Mutating a Minibinder Against a Bacterial BIG2 Domain

The target is the BIG2 domain-containing protein from Flavobacteriaceae, and the binder is a 68-residue minibinder.

Target sequence: MELKEGYLPISSRSVVQGTIDCSSAAPAIATDARQALFIALTNPSKQNVEYAIYNDSVGKVVASGTLTSGNSTSVIVKAQDNPNIVRIQNQSPCDASGVTPQLTYAASTQ

Starting binder sequence: DDFDVYTFPFKSPEDIEEYLEFLLEVLREFMEEFEEEEEEEEEEEEEIIYMAYEFVEVVLEMIERAQQ

Here is the predicted structure of the unmutated complex.
């Protein structure tokens, strides 16, 4: 499988993982029609992380919140007739002093 | 935002077993909603369940690492 610029296709039901820096977003994750997207988010840093999950297919942020240090949450983007196109965002501001909040994710289509 | 997603906040790694049951329930709902043919999808259901277990294993590792 070859990654394309702009998003990571999930094929063959594999798990995509990554880390998102402050004020950044993961590459877009696309599902097929009638597939859900399972997302797990974890804050491994010592600072709060502000996260948002944007679903381009519905044109809005579908989940957002704050993860305190060491905490985790899961968001499942529901399957629908149209493909989901999802961007996971770390909305925490970048700190000029060098220690920045990090958002770790894993995602899988189902 | 209440109709587009399900959420599951983890309190500890022990929640992972409850999380798995939650995922499987959600998957069954989706399969029933979008099923075009009757019950000849048992082999496909088993494959989806296997993928859920695989994802849960990854999630458990992430949660444990973050709480070190």
């Amino acid at each position: 499988m070859e990654l394309k610029e702009g998003y990571l296709p999930i094929s063959s039901r594999s798990v995509v993982q990554g880390t998102i820096d402050c004020s950044s977003a993961a590459p877009a994750i696309a599902t097929d029609a009638r597939q859900a997207l399972f997302i797990a988010l974890t804050n491994p840093s010592k600072q709060n992380v502000e996260y948002a999950i944007y679903n381009d297919s519905v044109g809005k942020v579908v989940a957002s919140g704050t993860l305190t240090s060491g905490n985790s949450t899961s968001v499942i983007v529901k399957a629908q007739d149209n493909p989901n196109i999802v961007r996971i965002q770390n909305q925490s501001p970048c700190d000029a002093s060098g220690v920045t909040p990090q958002l770790t994710y894993a995602a899988s289509t189902q | 935002d209440d109709f587009d997603v399900y959420t599951f906040p983890f309190k500890s790694p022990e929640d992972i077993e409850e999380y798995l049951e939650f995922l499987l329930e959600v998957l069954r709902e989706f399969m029933e909603e979008f099923e075009e043919e009757e019950e000849e999808e048992e082999e496909e259901e088993e494959e989806i369940i296997y993928m859920a277990y695989e994802f849960v294993e990854v999630v458990l590792e992430m949660i444990e690492r973050a709480q070190q």

Every structure and every binding outcome here is computed; nothing has been measured, so read each one as a model's prediction and not as an experimental result.

The site is mostly target strands. In the starting design, the binder's first strand lies alongside the target segment from Ser72 to Lys78, and Asp4, Tyr6, Phe8 and Phe10 share backbone hydrogen bonds with it. The binder's helix 1 sets Phe22, Leu23, Val26, Leu27 and Phe30 against a largely nonpolar area around the target's Phe38 and Ile76. Its helix 2 brings Met51, Phe55, Val58, Val59, Met62, Ile63 and Ala66 across a stretch that runs from the target's Arg13 and Val15 to Thr42, Tyr105 and Ala106. Each candidate below is compared with the reference, meaning the best design so far, and replaces it only if it is predicted to bind better. All mutations are in the binder.

The first candidate is F3H/Y6W/A66R. Taken together, these mutations may well bind the target less tightly than the reference, so the prediction leaves the reference unchanged. In strand 1, Trp6 keeps the backbone pairing with the target's Ile76 and the contacts with Ile76 and Lys78. In the N-terminal loop, residue 3 only grazes the target before and after. Near the end of helix 2, Ala66 rests on the target's Thr42 and Gly70, whereas Arg66 finds no lasting contact. That loss may contribute, since a long charged side chain replaces a small nonpolar one.

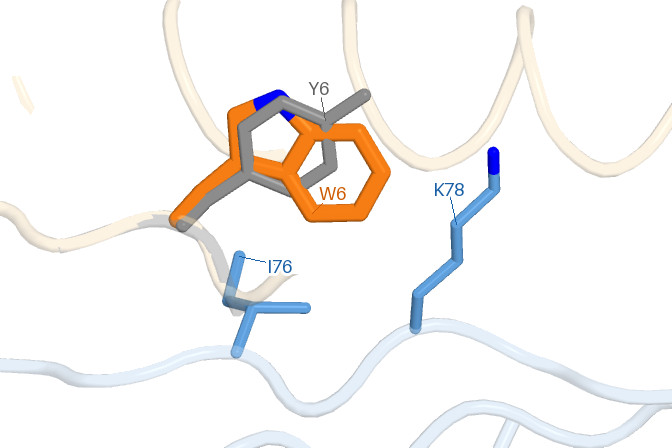
Y6W in close-up, with the old side chain in gray, the new one in orange and the target's Ile76 and Lys78 in blue. Each close-up shows one of several predicted models, with close polar atoms joined by dashes; the text goes by what most predictions agree on, which may be fewer bonds.

Next comes Y19E/F34W. If both are engineered into this binder, the target is predicted to find it a far looser partner, and the reference stays. Tyr19, in helix 1, hydrogen-bonds to the target's Ser74 and lies against it. Phe34, in the loop after that helix, covers the target's Arg34, Ala79, Gln80 and Asp81. The model gives no trustworthy pose for the variant, so its new contacts cannot be read. One plausible factor is that glutamate replaces an aromatic ring with a negative charge.

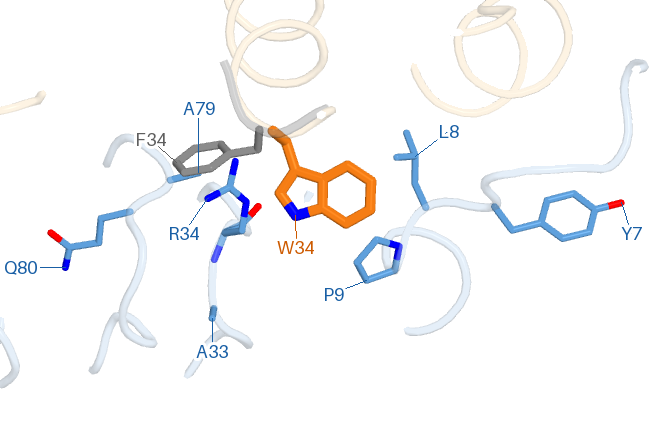
F34W in close-up, with the target's Tyr7, Leu8, Pro9, Ala33, Arg34, Ala79 and Gln80.

Consider F10I/I48A. Relative to the reference, the predicted affinity of this binder for the target is raised, so both mutations are carried forward. In strand 1, Ile10 keeps the backbone pairing and side-chain contact with the target's Ser72 but gives up Thr73. In helix 2, Ile48 only grazes the target's Gln110, while Ala48 sits firmly against it. Nearby, Met51 gains the target's Phe38 and Phe55 gains Ala40. The smaller side chain at 48 may allow a closer fit, though the two mutations are not separated.

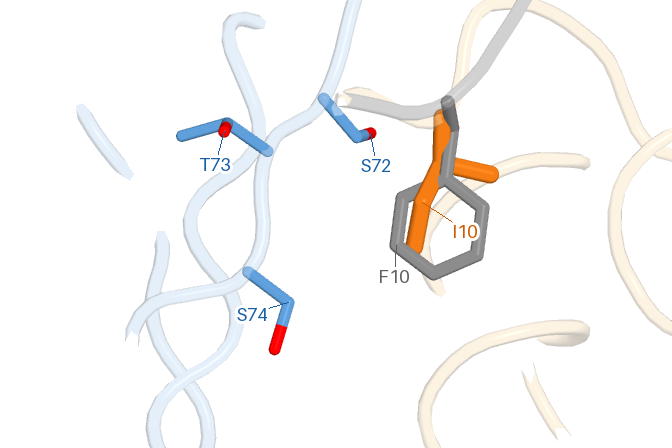
F10I in close-up, with the target's Ser72, Thr73 and Ser74.

With I63L/A66H, both in helix 2, the overall complex is predicted to be more loosely bound, and the reference is kept. Ile63 lies against the target's Ser72, and Leu63 merely brushes it. Ala66 now touches the target's Pro44; His66 keeps that contact and adds Thr42. The contacts do not clearly explain the result, because one side chain loses ground while the other gains it.

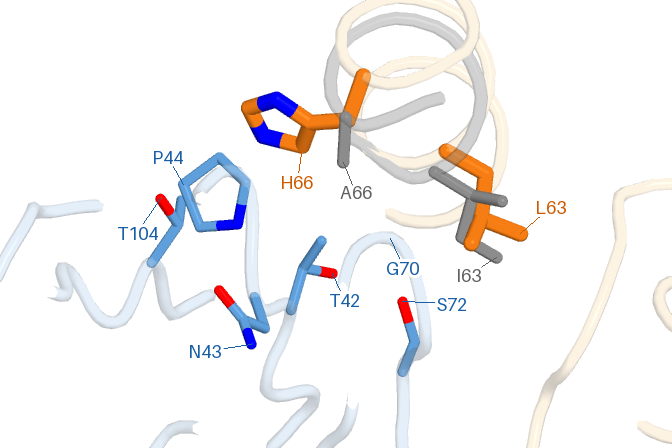
A66H and I63L in close-up, with the target's Thr42, Asn43, Pro44, Gly70, Ser72 and Thr104.

I10L/F30W follows. It seems that this variant binds the target about as strongly as the reference, by prediction, so neither mutation is carried forward. Leu10, in strand 1, keeps the pairing with the target's Ser72 and also touches Thr73. Trp30, in helix 1, still covers the target's Ala79, and its side chain adds a hydrogen bond to the backbone of Arg34. Against that, Ala48 loses the target's Gln110, and Met51 loses Phe38 and Gln110 while reaching Ser14. These gains and losses may roughly cancel.

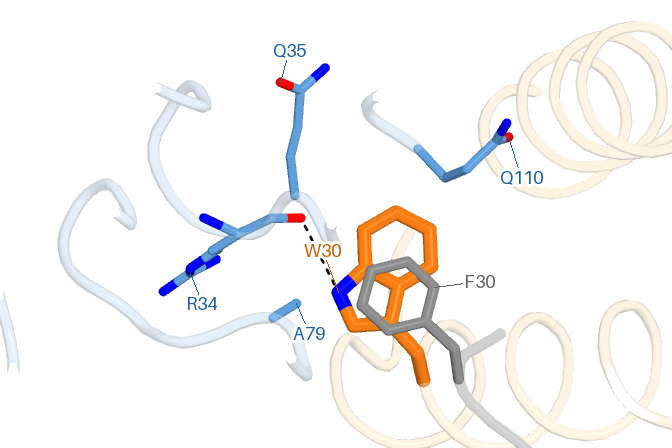
F30W in close-up, with the target's Arg34, Gln35, Ala79 and Gln110.

The next candidate is F8S/V58H. Taken together, these mutations may well bind the target far less tightly than the reference, according to the model, and the reference stands. Phe8, in strand 1, pairs through its backbone with the target's Ser74 and also bonds to Thr73. Val58, in helix 2, lies against the target's Val15 and Gln17. No reliable pose is available for the variant. Both mutations swap a nonpolar side chain for a polar one, which may suit this site poorly.

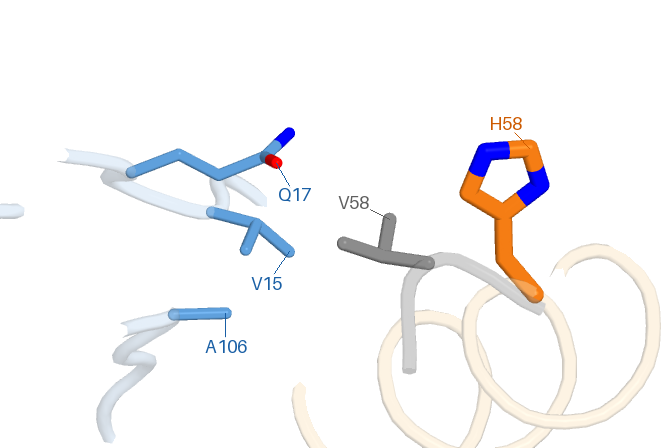
V58H in close-up, with the variant laid onto the earlier design's pose and the target's Val15, Gln17 and Ala106 shown.

If L27V/A66W is engineered into this binder, the target is predicted to find it a looser partner; the reference does not change. In helix 1, Leu27 touches the target's Phe38 and Gln110, and the shorter Val27 reaches only Phe38. In helix 2, Trp66 stays against the target's Pro44, as Ala66 does. Around them, Ala48 loses Gln110, Met51 loses Phe38, and Gln67 loses its side-chain hydrogen bond to the backbone of the target's Gly70. Those combined losses may account for the drop.

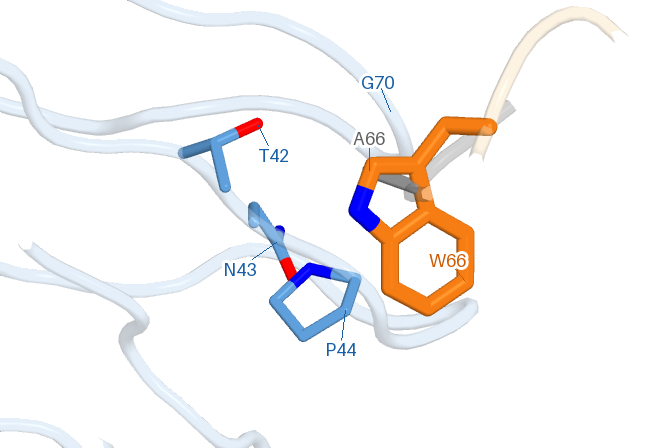
A66W in close-up, with the target's Thr42, Asn43, Pro44 and Gly70.

Consider F3E/F8V/F30K. Relative to the reference, the predicted affinity is lowered by a large margin, and none of the three is kept. In the reference, Phe3 lies over the target's Val58, Lys60 and Val62, Phe8 holds its strand pairing with Ser74, and Phe30 covers Ala79. The variant's pose is too uncertain to compare. All three mutations remove an aromatic ring, and two of them bring in a charge, which may be costly at a mostly nonpolar site.

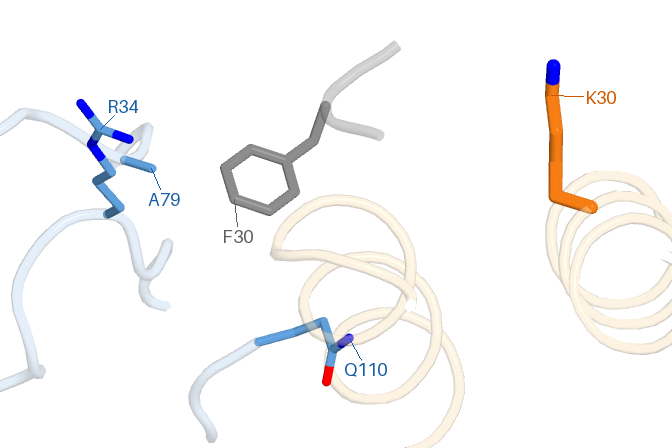
F30K in close-up, with the variant laid onto the earlier design's pose and the target's Arg34, Ala79 and Gln110 shown.

With V5Y/Y6F/M62F, the overall complex is predicted to be more loosely bound, so the reference remains. In strand 1, Val5 touches the target's Val62, Val75, Ile76 and Val77. Tyr5 keeps only Val62, adding a side-chain hydrogen bond to its backbone. Phe6 retains the pairing with Ile76 but drops Lys78. In helix 2, Phe62 spreads over more of the target than Met62 did, adding Gln17, Thr42 and Thr104. The wider contact does not rescue the variant, perhaps because so much nonpolar contact is lost at position 5.

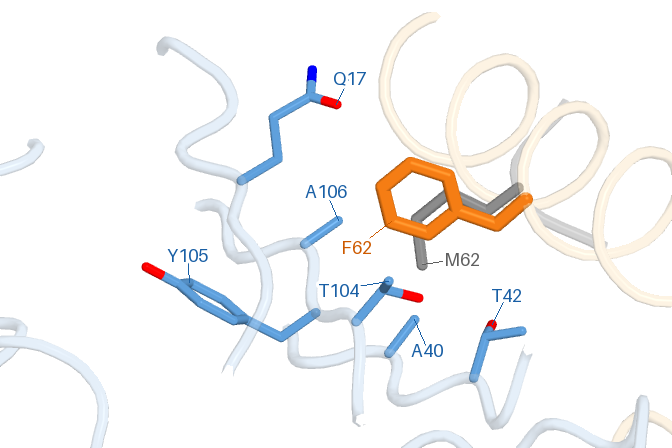
M62F in close-up, with the target's Gln17, Ala40, Thr42, Thr104, Tyr105 and Ala106.

I63V/A66K returns to the end of helix 2. It seems that this variant binds the target less strongly than the reference, by prediction, and it is set aside. Val63 only skims the target's Ser72. Lys66 trades Pro44 for Thr42 and Gly70, and Glu36 gains a salt bridge with the target's Arg34. However, Met51 loses Phe38 and Gln110, and Gln67 loses its hydrogen bond to Gly70. The lost hydrogen bond may be part of the cost.

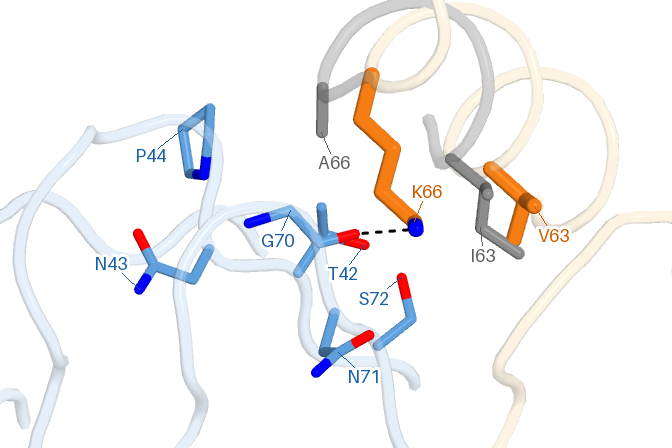
A66K and I63V in close-up, with the target's Thr42, Asn43, Pro44, Gly70, Asn71 and Ser72.

The next candidate is F8L/L27M. Taken together, these mutations may well bind the target less tightly than the reference, the model suggests, and the reference is unchanged. Leu8 keeps both backbone hydrogen bonds, to the target's Thr73 and Ser74. Met27 keeps Phe38 and Gln110. Elsewhere, Ala48 loses Gln110 and Phe55 loses Ala40, while Met51 gains Arg13 and Ala66 gains Thr42. The contacts at the mutated positions do not explain the result.

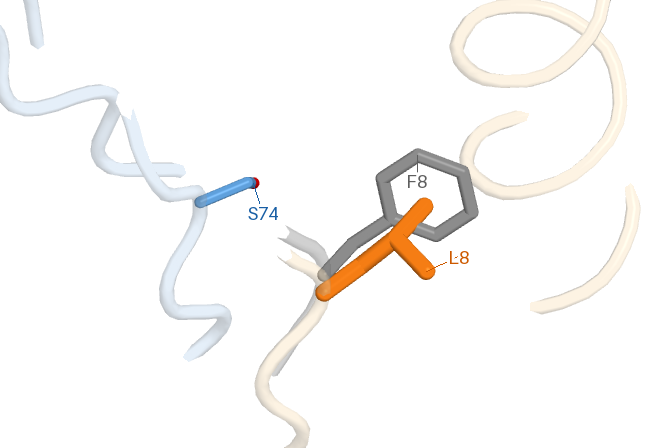
F8L in close-up, with the target's Ser74.

If P9E/E44R/I63F is engineered into this binder, the target is predicted to find it a tighter partner, and all three mutations are carried forward. Residue 9, in strand 1, grazes the target's Ser72 and Thr73 before and after. Residue 44, early in helix 2, grazes Gln110 in both cases. Phe63 touches lightly on Thr42, Gly70, Asn71 and Ser72, where Ile63 rested on Ser72 alone. Lys11 gains the target's Asn71, and Met62 gains Thr42. These changes are modest and do not show which mutation matters.

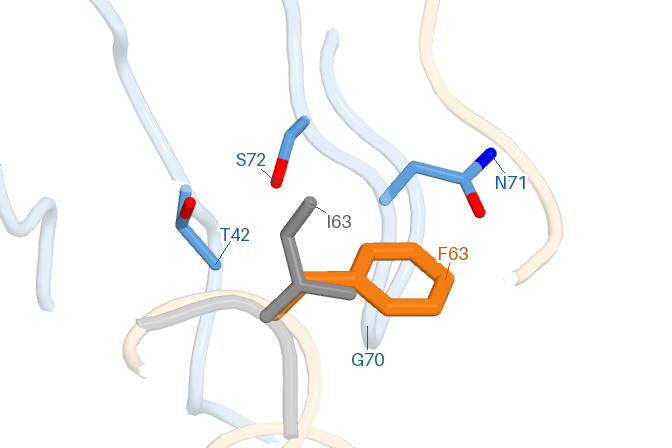
I63F in close-up, with the target's Thr42, Gly70, Asn71 and Ser72.

Consider K11I/F34P/F55R. Relative to the reference, the predicted affinity is greatly lowered, and the reference stays. In the loop after strand 1, Ile11 keeps the contact with the target's Asn71. Pro34 loses Arg34 and Ala79. In helix 2, Phe55 covers Val15, Phe38, Ile39, Ala40, Ala106, Ala107 and Ser108; Arg55 keeps only Phe38, plus a side-chain hydrogen bond to the backbone of Thr109. Putting a charge where a large aromatic ring met mostly nonpolar residues is a likely contributor.

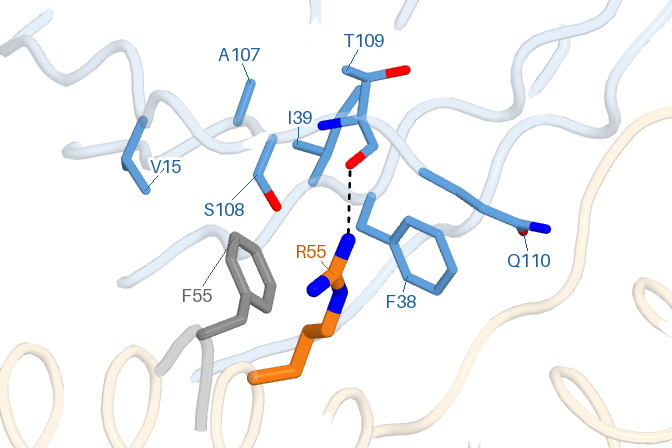
F55R in close-up, with the target's Val15, Phe38, Ile39, Ala107, Ser108, Thr109 and Gln110.

With A48Q/M51H/R65E, all in helix 2, the overall complex is predicted to be more loosely bound, so nothing is carried forward. Gln48 only brushes the target's Gln110, where Ala48 sat snugly. His51 loses Phe38 and keeps a faint touch on Gln110. Residue 65 has no lasting target contact in either design. Replacing methionine with the more polar histidine may weaken the hold on Phe38.

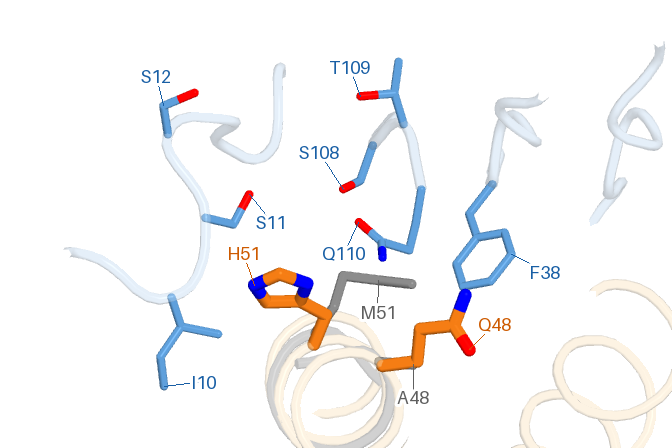
M51H and A48Q in close-up, with the target's Ile10, Ser11, Ser12, Phe38, Ser108, Thr109 and Gln110.

F8Y/K11A/M62L is next. It seems that this variant binds the target less strongly than the reference, by prediction, and the reference is retained. Tyr8 preserves both backbone hydrogen bonds in the strand. Ala11 reduces a firm contact with the target's Asn71 to a light one. Leu62 only grazes Gln17, Thr42, Tyr105 and Ala106, where Met62 sat firmly on Thr42, Thr104, Tyr105 and Ala106. The weakened contacts at 11 and 62 may both contribute.

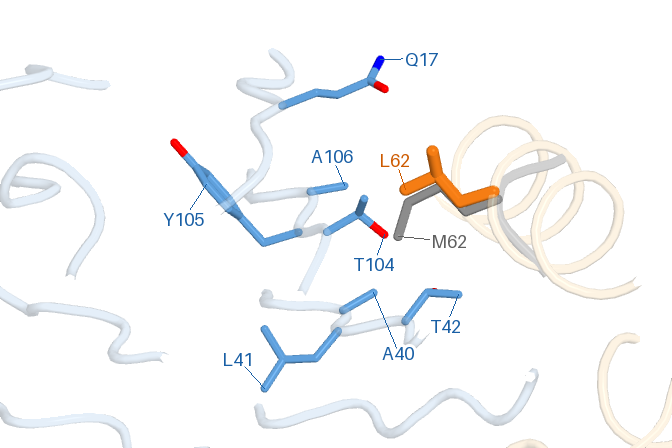
M62L in close-up, with the target's Gln17, Ala40, Leu41, Thr42, Thr104, Tyr105 and Ala106.

Now take E9D/K11R. Together, these mutations may well bind the target as tightly as the reference, the model predicts, and they are not carried forward. Asp9 hydrogen-bonds to the target's Thr73, which Glu9 only grazes. Arg11 keeps Lys11's contact with Asn71. Both mutations preserve charge, which may be why so little changes.

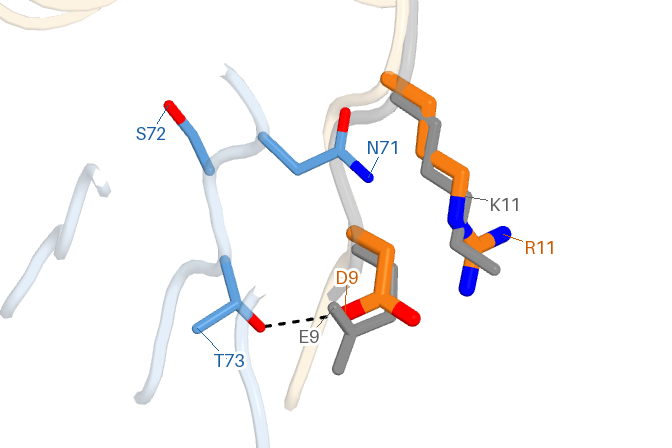
E9D and K11R in close-up, with the target's Asn71, Ser72 and Thr73.

If F3P/E54L is engineered into this binder, the target is predicted to find it a tighter partner, and both mutations join the reference. Phe3 only grazes the target's Lys60 and Lys78 here, and Pro3 has no lasting contact. In helix 2, Glu54 skims Arg13, while Leu54 settles against Ser14 and Val15. Glu33 gains a salt bridge with Lys78, although Val5 loses Val75 and Val77, and Tyr6 loses Lys78. Nonpolar leucine probably suits Val15 better than charged glutamate does, but F3P may also play a part.

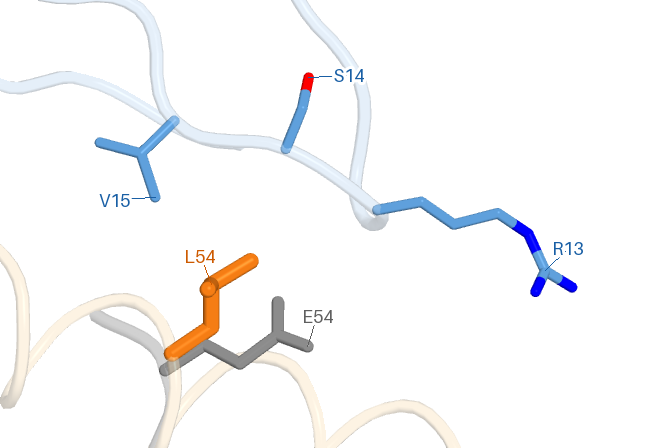
E54L in close-up, with the target's Arg13, Ser14 and Val15.

Consider D4Y/M51Q/F55M. Relative to the reference, the predicted affinity is lowered, and the reference stands. Tyr4 keeps its backbone pairing with the target's Lys78 and reaches Val58, Lys60 and Val62, but nearby Asp2 loses its salt bridge with Lys60. Gln51 gives up Phe38 and Ser108 for Arg13. Met55 keeps most of Phe55's contacts but loses Ala107 and Ser108. The reduced nonpolar contact with Phe38 at position 51 may contribute.

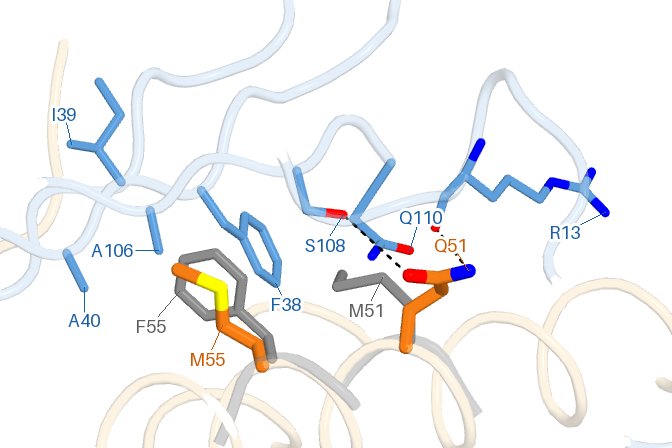
F55M and M51Q in close-up, with the target's Arg13, Phe38, Ile39, Ala40, Ala106, Ser108 and Gln110.

With L27G/M51Q, the overall complex is predicted to be more loosely bound, and the reference is kept. Gly27 has no side chain to set against the target's Phe38 and only grazes Gln110. Gln51 loses Phe38, Ser108 and Gln110, leaving a faint touch on Arg13. Losing nonpolar cover over Phe38 from both helices is a likely reason.

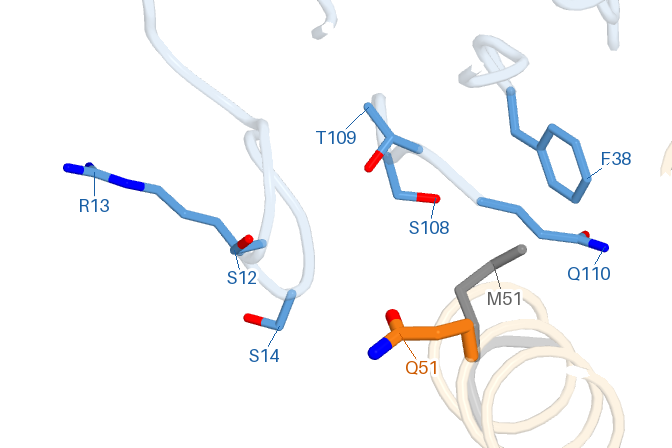
M51Q in close-up, with the target's Ser12, Arg13, Ser14, Phe38, Ser108, Thr109 and Gln110.

The overall best is therefore the reference carrying F3P, P9E, F10I, E44R, I48A, E54L and I63F. It is predicted to bind far better than the starting design.

Final binder sequence: DDPDVYTFEIKSPEDIEEYLEFLLEVLREFMEEFEEEEEEEEEREEEAIYMAYLFVEVVLEMFERAQQ

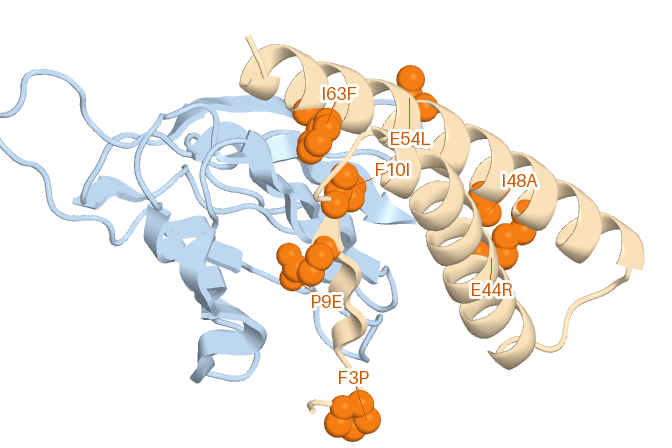
The whole final complex, with the target in pale blue, the binder in pale orange and the side chains that differ from the start as orange spheres.

What does this target want from a binder? The predictions favor a strand paired with the target's Ser72 to Lys78, but pairing alone is not enough: several weaker variants keep it. Phe8 is best left alone, since serine, valine, leucine and tyrosine all appear in weaker combinations. Position 10 accepts isoleucine, and perhaps leucine.

Over the target's Phe38, the predictions favor nonpolar side chains from both helices: Leu27, Met51 and Phe55. Every replacement tried at these positions falls in a weaker variant, even the conservative L27M. Leu54 appears to suit Val15, and small Ala48 appears to suit Gln110. Met62 and Ala66 are also best kept; larger side chains at 66, charged or not, never appear in an improved variant. Phe30 may tolerate tryptophan, while lysine there belongs to a much weaker combination.

Charge seems to fit best at the edges, where Asp2, Glu33 and Glu47 form salt bridges with the target's Lys60, Lys78 and Arg13. Position 11 accepts lysine or arginine. The main things to avoid are polar or charged side chains facing the nonpolar center, and changes at Tyr19, Phe34 or Val58, which occur only in much weaker variants. Because every candidate combines mutations, these lessons about single positions remain tentative.